The starting design was a helical minibinder of 88 residues, set against the N(2)-fixation sustaining protein CowN from Pseudomonadota. Nothing here was measured; every structure and outcome is a prediction.

Target sequence: MSQDQDNTATDRYVSFIGIECDRNAERIVGFIERLAKGPASDNAYWQAFLEKIEKSRSGDTATGDALFLVHSHINLIRDLFEEYDDEEAMALLEKVEIECC

Starting design: MSKEELIKRIKEVIEELLKEASPEEAPYLLAVVFQYLSQFLPEKTGIDISPIVEAYFATLDMPPYFAVARKYAEKLEELRKLFRELRR

Predicted starting complex, target first:
């Protein structure tokens, strides 16, 4: 009769981790935006990335959300942060890699 | 290193990775390669392949992606440095 009472079916801890991952992905995007609008302002790849972020924020479902964009560009994001020796950004990126798979 | 030497070493690293990788691992290693290539394809083509790379990543599971990235970290780090040097 009552088959839907699985105490592990929805885990508030998992939901909290998911919200934290979305928040930290947006913070990574913030670091990217500051670098792309500053010292990397003439880098065509990062200017194109800024456009993807604008599309994502305007609700374009084909573009994906911030976490997806971080994952699918993650090696180039790491290169960007290392190029400008942004230790805070690099630490946050590593945290996202570990916690938000 | 000359650009020719960089390209040769990049090819060697990719070949070594693909020789070592299982069929289940190879797609994840290729995802890394495709990311780096998306910066180097000529703007003259008029084609930004990063949406294609994104579509490819959308087919992958992220936990196995990071597991493979950790397993091959030394060679992938060498690959990253070679692509960075090639960009200069």
């Amino acid at each position: 009769m009552s088959q839907d009472q699985d105490n592990t079916a929805t885990d508030r801890y998992v939901s909290f981790i998911g919200i934290e991952c979305d928040r930290n992905a947006e913070r990574i995007v913030g670091f990217i935006e500051r670098l792309a609008k500053g010292p990397a302002s003439d880098n065509a790849y990062w200017q194109a990335f800024l456009e993807k972020i604008e599309k994502s924020r305007s609700g374009d479902t084909a573009t994906g959300d911030a976490l997806f964009l971080v994952h699918s560009h993650i090696n180039l994001i790491r290169d960007l942060f290392e190029e400008y020796d942004d230790e805070e950004a690099m630490a946050l990126l590593e945290k996202v890699e570990i916690e938000c798979c | 290193m000359s650009k020719e030497e960089l390209i040769k070493r990049i090819k060697e690293v990719i070949e070594e990775l693909l020789k070592e990788a299982s069929p289940e691992e190879a797609p994840y290693l290729l995802a890394v390669v495709f990311q780096y290539l998306s910066q180097f394809l000529p703007e003259k083509t008029g084609i930004d392949i990063s949406p294609i790379v994104e579509a490819y990543f959308a087919t992958l599971d992220m936990p196995p992606y990071f597991a493979v990235a950790r397993k091959y970290a030394e060679k992938l780090e060498e690959l990253r440095k070679l692509f960075r040097e090639l960009r200069r």

On the binder's helix 2, Q35 hydrogen-bonded to the target's S72 and N75, while Y36 and Q39 rested on L76. On helix 3, E54 paired with the target's K52, and F57 covered H71 and S72. Helix 4 laid M62, P63 and F66 around the target's C101 and reached its acidic D79 and E82 with arginines. Below, substituted residues belong to the binder and their contact partners to the target.

## Candidate 1

S38I, Q39S and F57Y came first. S38 had grazed Y45 and L76, Q39 had rested on both, and F57 had covered H71 and S72. Per the model, binding moved downward relative to the start, which remained the current lead. I38 met Y45, S39 kept only L76, and Y57 traded H71 for F68. Either lost contact may have mattered.

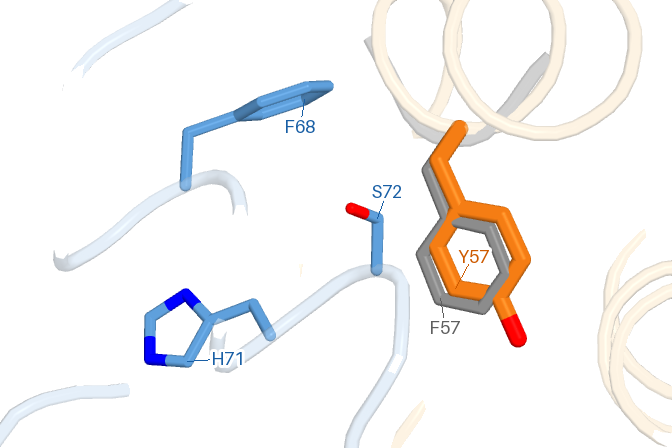
F57Y beside target F68, H71 and S72, with the old side chain gray, the new one orange and target residues blue. Here and below, any dashes link polar atoms that lie close in one sampled model; only those that persist from model to model count as bonds in the text.

## Candidate 2

K11A changed a helix 1 residue with no lasting target contact, and F66Y a ring lying against H71, I74, E97 and C101. The variant behaved as an improved binder in the prediction and became the current lead. Y66 kept that packing and added a hydrogen bond to H71, a plausible contribution that could not be separated from K11A.

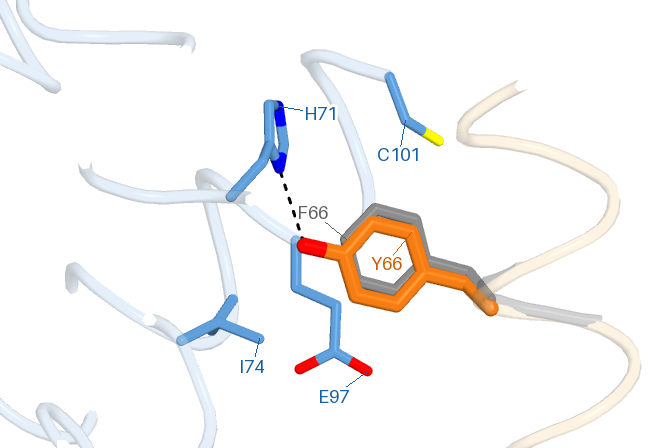
F66Y among target H71, I74, E97 and C101.

## Candidate 3

D48K reversed a loop charge that brushed K52, and R80V removed salt bridges to D79 and E82. The short version: likely far worse binding. The model could not place this variant reliably, so its contacts were unknown. Depriving the acidic patch of an arginine was a possible cause.

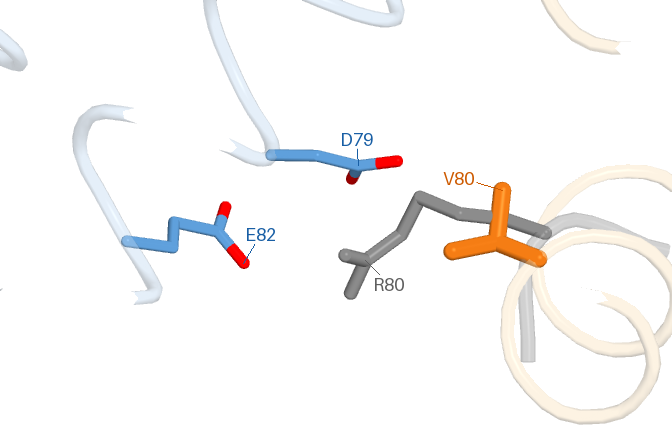
R80V, overlaid on the earlier design's pose, with target D79 and E82.

## Candidate 4

E54P, Y66F and R80A altered the partner of K52, F68 and H73, the tyrosine bonded to H71, and the arginine bridging D79 and E82. Together they made predicted binding much weaker. P54 touched only F68, F66 kept its packing without the hydrogen bond, and A80 hardly reached D79. Lost salt bridges probably hurt, and proline may also have strained helix 3.

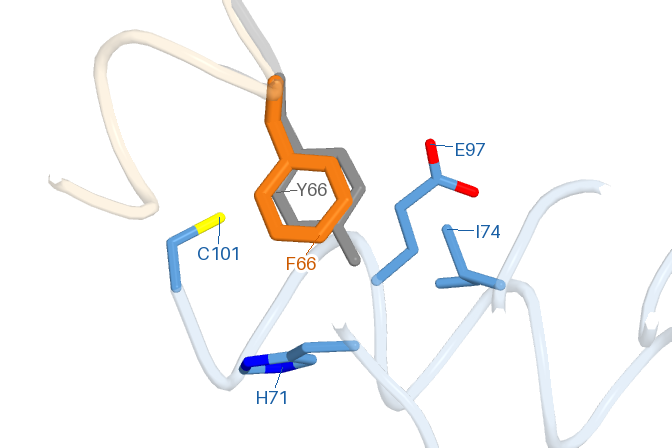
Y66F with target H71, I74, E97 and C101.

## Candidate 5

F57R replaced a ring then resting on F68 and S72, and R87V an arginine that only skimmed D79. Modelled binding moved sharply downward from the current lead. No dependable bound arrangement emerged. Since R87 had so little contact, putting a charge in place of the packed ring seemed the likelier cause.

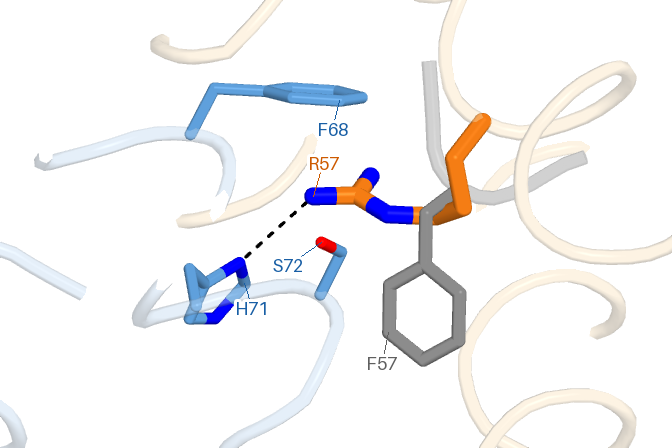
F57R with target F68, H71 and S72.

## Candidate 6

E54R, M62Q and Y65F came together. E54 had bonded to K52 and H73, M62 had leaned on H71 and C101, and Y65 had hydrogen-bonded to N75. In the model, the variant behaved as a severely compromised binder, with no trustworthy placement. Repulsion between R54 and K52, or loss of the Y65 hydroxyl, could have contributed.

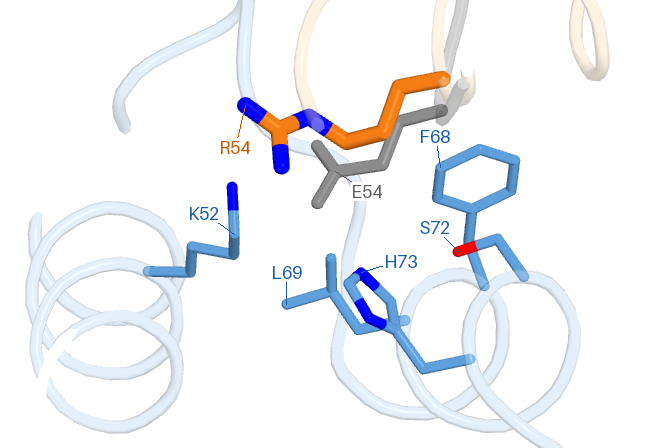
E54R, overlaid on the earlier design's pose, with target K52, F68, L69, S72 and H73.

## Candidate 7

S22T in a loop and T45K on helix 2 changed residues outside the interface, while Y66F removed the hydroxyl at H71. In short, binding was likely about unchanged, and the current lead stayed. F66 rested only on E97 here, which suggested that the hydrogen bond to H71 was dispensable.

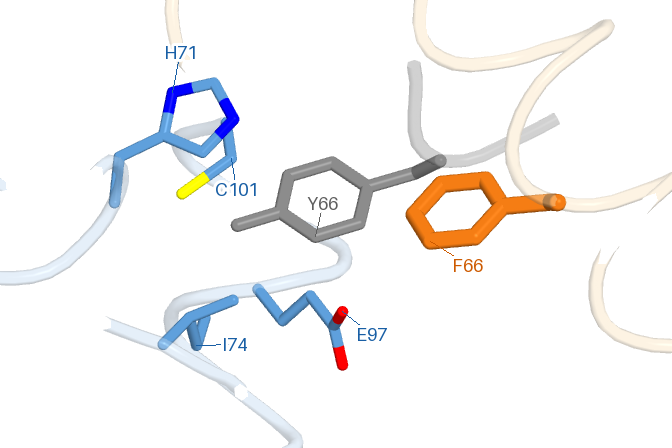
Y66F near target H71, I74, E97 and C101.

## Candidate 8

E54T shortened the partner of K52 and H73, while M62Y and Y66W enlarged residues lying against H71 and C101. These substitutions made computed binding weaker. T54 retained only F68, Y62 left the target, and W66 lay against E97 and I98 with a backbone hydrogen bond to C101. The missing salt bridge or a poor fit of the larger rings might explain the decline.

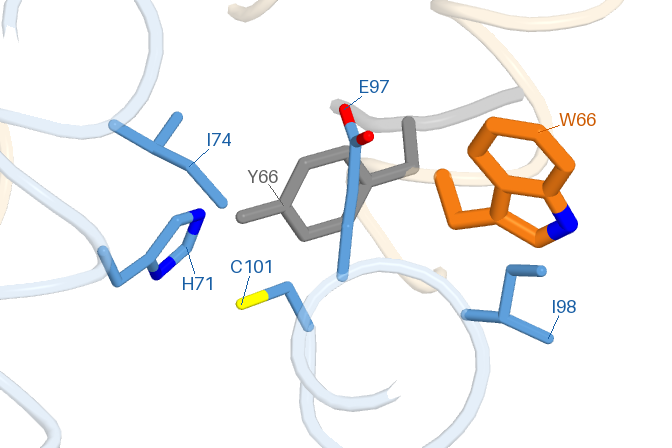
Y66W with target H71, I74, E97, I98 and C101.

## Candidate 9

P42F on helix 2 and I52Y on helix 3 replaced residues without persistent target contacts, and Y66F again removed the hydroxyl at H71. Per the model, binding moved upward, and all three entered the current lead. F42 reached A44, Y45 and A48, Y52 stayed off the target, and F66 preserved the tyrosine's packing. The added nonpolar contact may have helped, as may removing a proline from a helix.

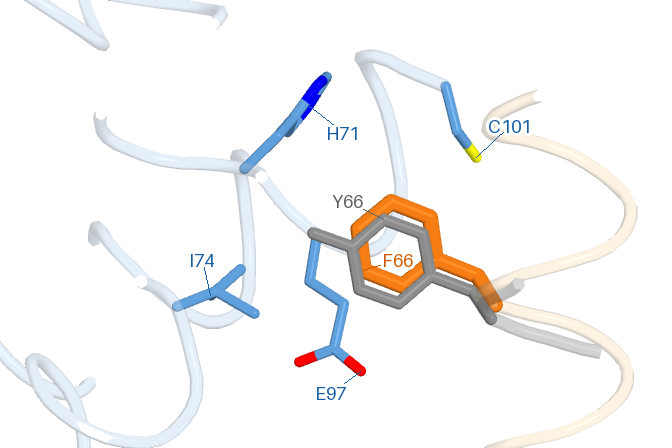
Y66F beside target H71, I74, E97 and C101.

## Candidate 10

S38E changed a serine just within reach of Y45, F42I the ring on A44, Y45 and A48, and F57Y the ring on F68, H71 and S72. The variant was predicted to bind about like the current lead and was not kept. E38 packed against Y45, formed a salt bridge with K52 and hydrogen-bonded to H73. I42 lost A48, while Y57 kept the same neighbors. Gains and losses may have cancelled.

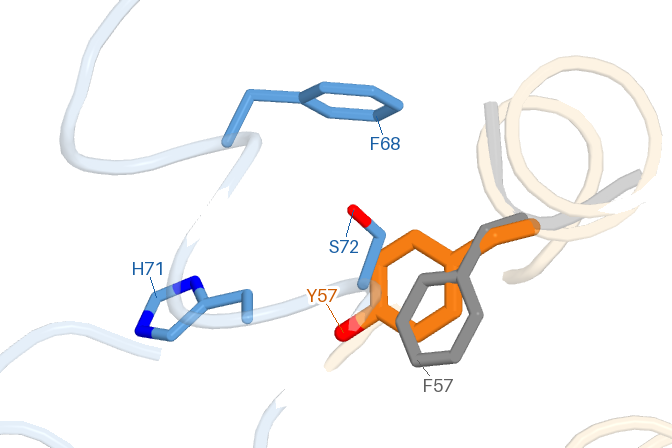
F57Y with target F68, H71 and S72.

## Candidate 11

Q39A trimmed a side chain on Y45 and L76, and M62S one on H71 and C101. The short version: likely little change in binding, so neither was retained. A39 still touched both partners, whereas S62 only grazed its own. Neither long side chain appeared essential.

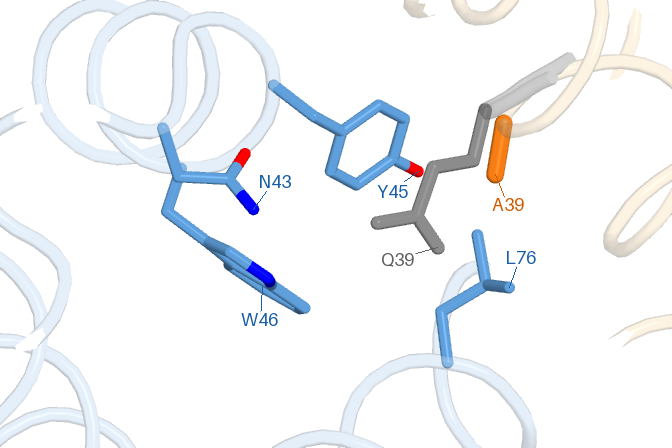
Q39A with target N43, Y45, W46 and L76.

## Candidate 12

Q39A and M62S were repeated at those same contacts, now with E15R at a helix 1 position clear of the target. They made expected binding no appreciably different, and the current lead stood. A39 touched only L76, and neither S62 nor R15 engaged the target. Comparison with the previous candidate suggested that E15R was roughly neutral.

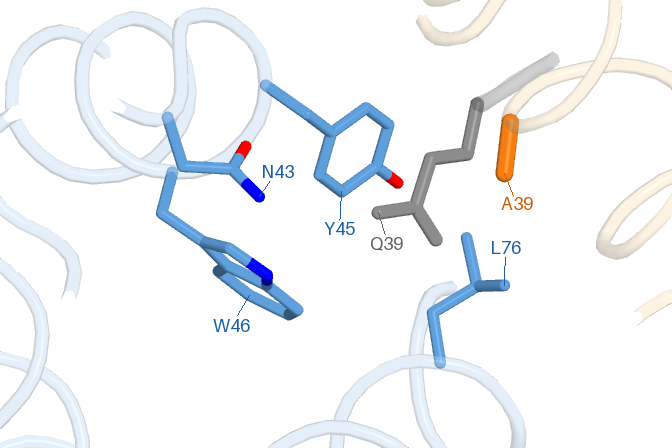
Q39A near target N43, Y45, W46 and L76.

## Candidate 13

F42V shrank the residue on A44, Y45 and A48, while S22T and the helix 4 substitution A69V fell outside the interface. Modelled binding moved upward, and this variant became the current lead. V42 kept A44 and Y45 but lost A48, and T22 and V69 gained no target partners. The contacts did not explain the improvement.

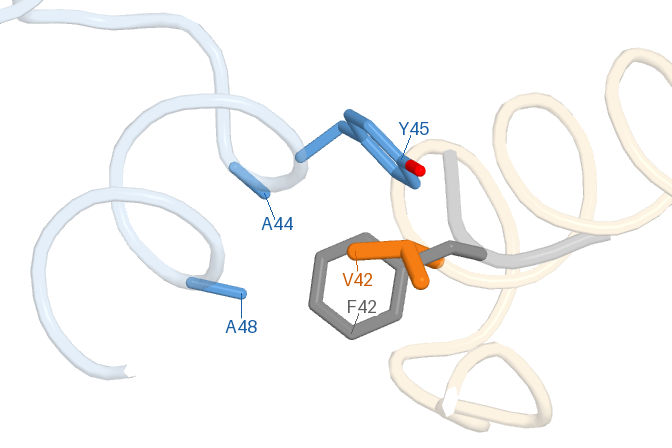
F42V with target A44, Y45 and A48.

## Candidate 14

E54R reversed the charge facing K52, T59L changed a helix 3 residue off the target, and P63E replaced a proline against C101. The variant behaved as a compromised binder in the model. R54 touched T63, F68 and H73 but lacked glutamate's polar bonds, L59 stayed clear, and E63 kept C101. The charge reversal probably hurt, even though the binder's D48 picked up a salt bridge to K52.

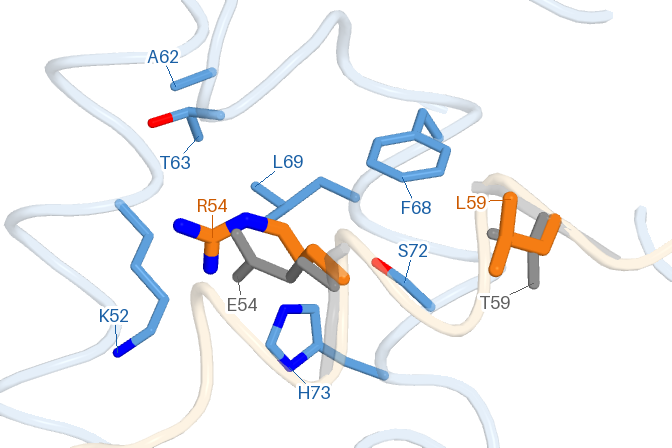
E54R and T59L with target K52, A62, T63, F68, L69, S72 and H73.

## Candidate 15

Q35V replaced a glutamine that lay against H73, N75 and L76 and hydrogen-bonded to the backbone of I74 and N75. Q39V replaced the one on Y45 and L76. The pair made predicted binding far weaker. V35 touched only L76, while V39 kept both partners. Valine's side chain cannot form hydrogen bonds, so position 35 was the likelier source of the loss.

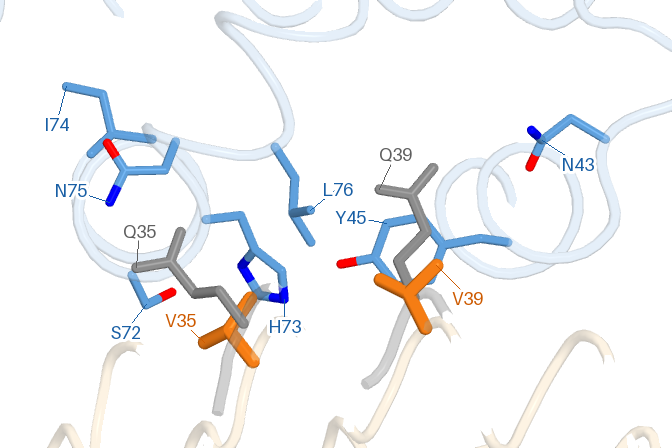
Q35V and Q39V with target N43, Y45 and S72 through L76.

## Candidate 16

V42F restored a ring at the position on A44 and Y45, and F57L removed the ring on H71 and S72. In short, binding was likely much worse. F42 regained A48, but L57 held only S72. Because an earlier lead had carried F42, suspicion fell mainly on leucine, which lacks a flat face to lay against H71.

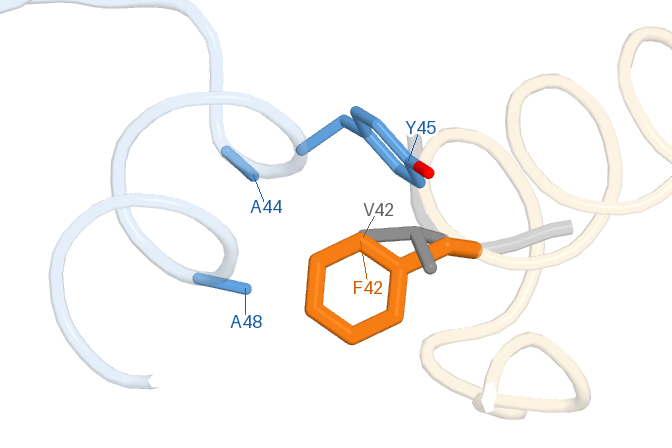
V42F with target A44, Y45 and A48.

## What the predictions favor

Candidate 13 was the best design overall, with far better predicted binding than the start and a confidently modelled interface. It carried K11A, S22T, P42V, I52Y and A69V, of which only V42 steadily touched the target.

Final design: MSKEELIKRIAEVIEELLKEATPEEAPYLLAVVFQYLSQFLVEKTGIDISPYVEAYFATLDMPPYFAVVRKYAEKLEELRKLFRELRR

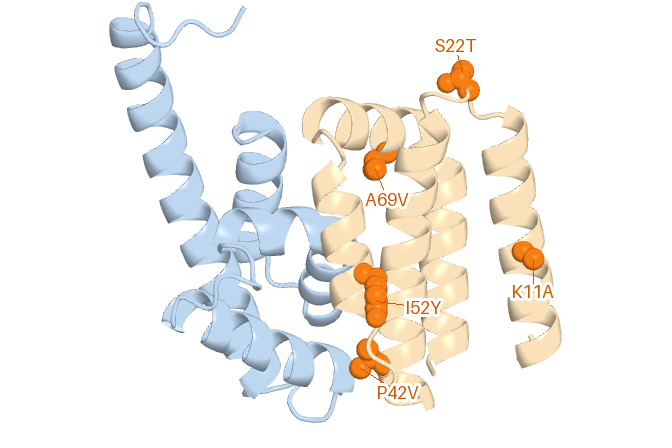
The whole final complex, with the target pale blue, the binder pale orange and side chains that differ from the start as orange spheres.

Substitutions came in groups, so preferences at single positions remain inferences. The predictions favored a binder with glutamine at 35 to hydrogen-bond to the target backbone around N75, glutamate at 54 for K52 and H73, an aromatic ring at 57 over H71 and S72, and arginine at 80 for D79 and E82. They also favored a nonpolar residue over proline at 42, facing A44 and Y45, where valine sufficed.

Binder position 66 accepted phenylalanine or tyrosine, and positions 39 and 62 tolerated alanine and serine, respectively. The changes to avoid, each seen only in candidates with poorer predicted binding, were chiefly valine at 35, loss of the acid at 54, a nonaromatic residue at 57 and a small nonpolar residue at 80.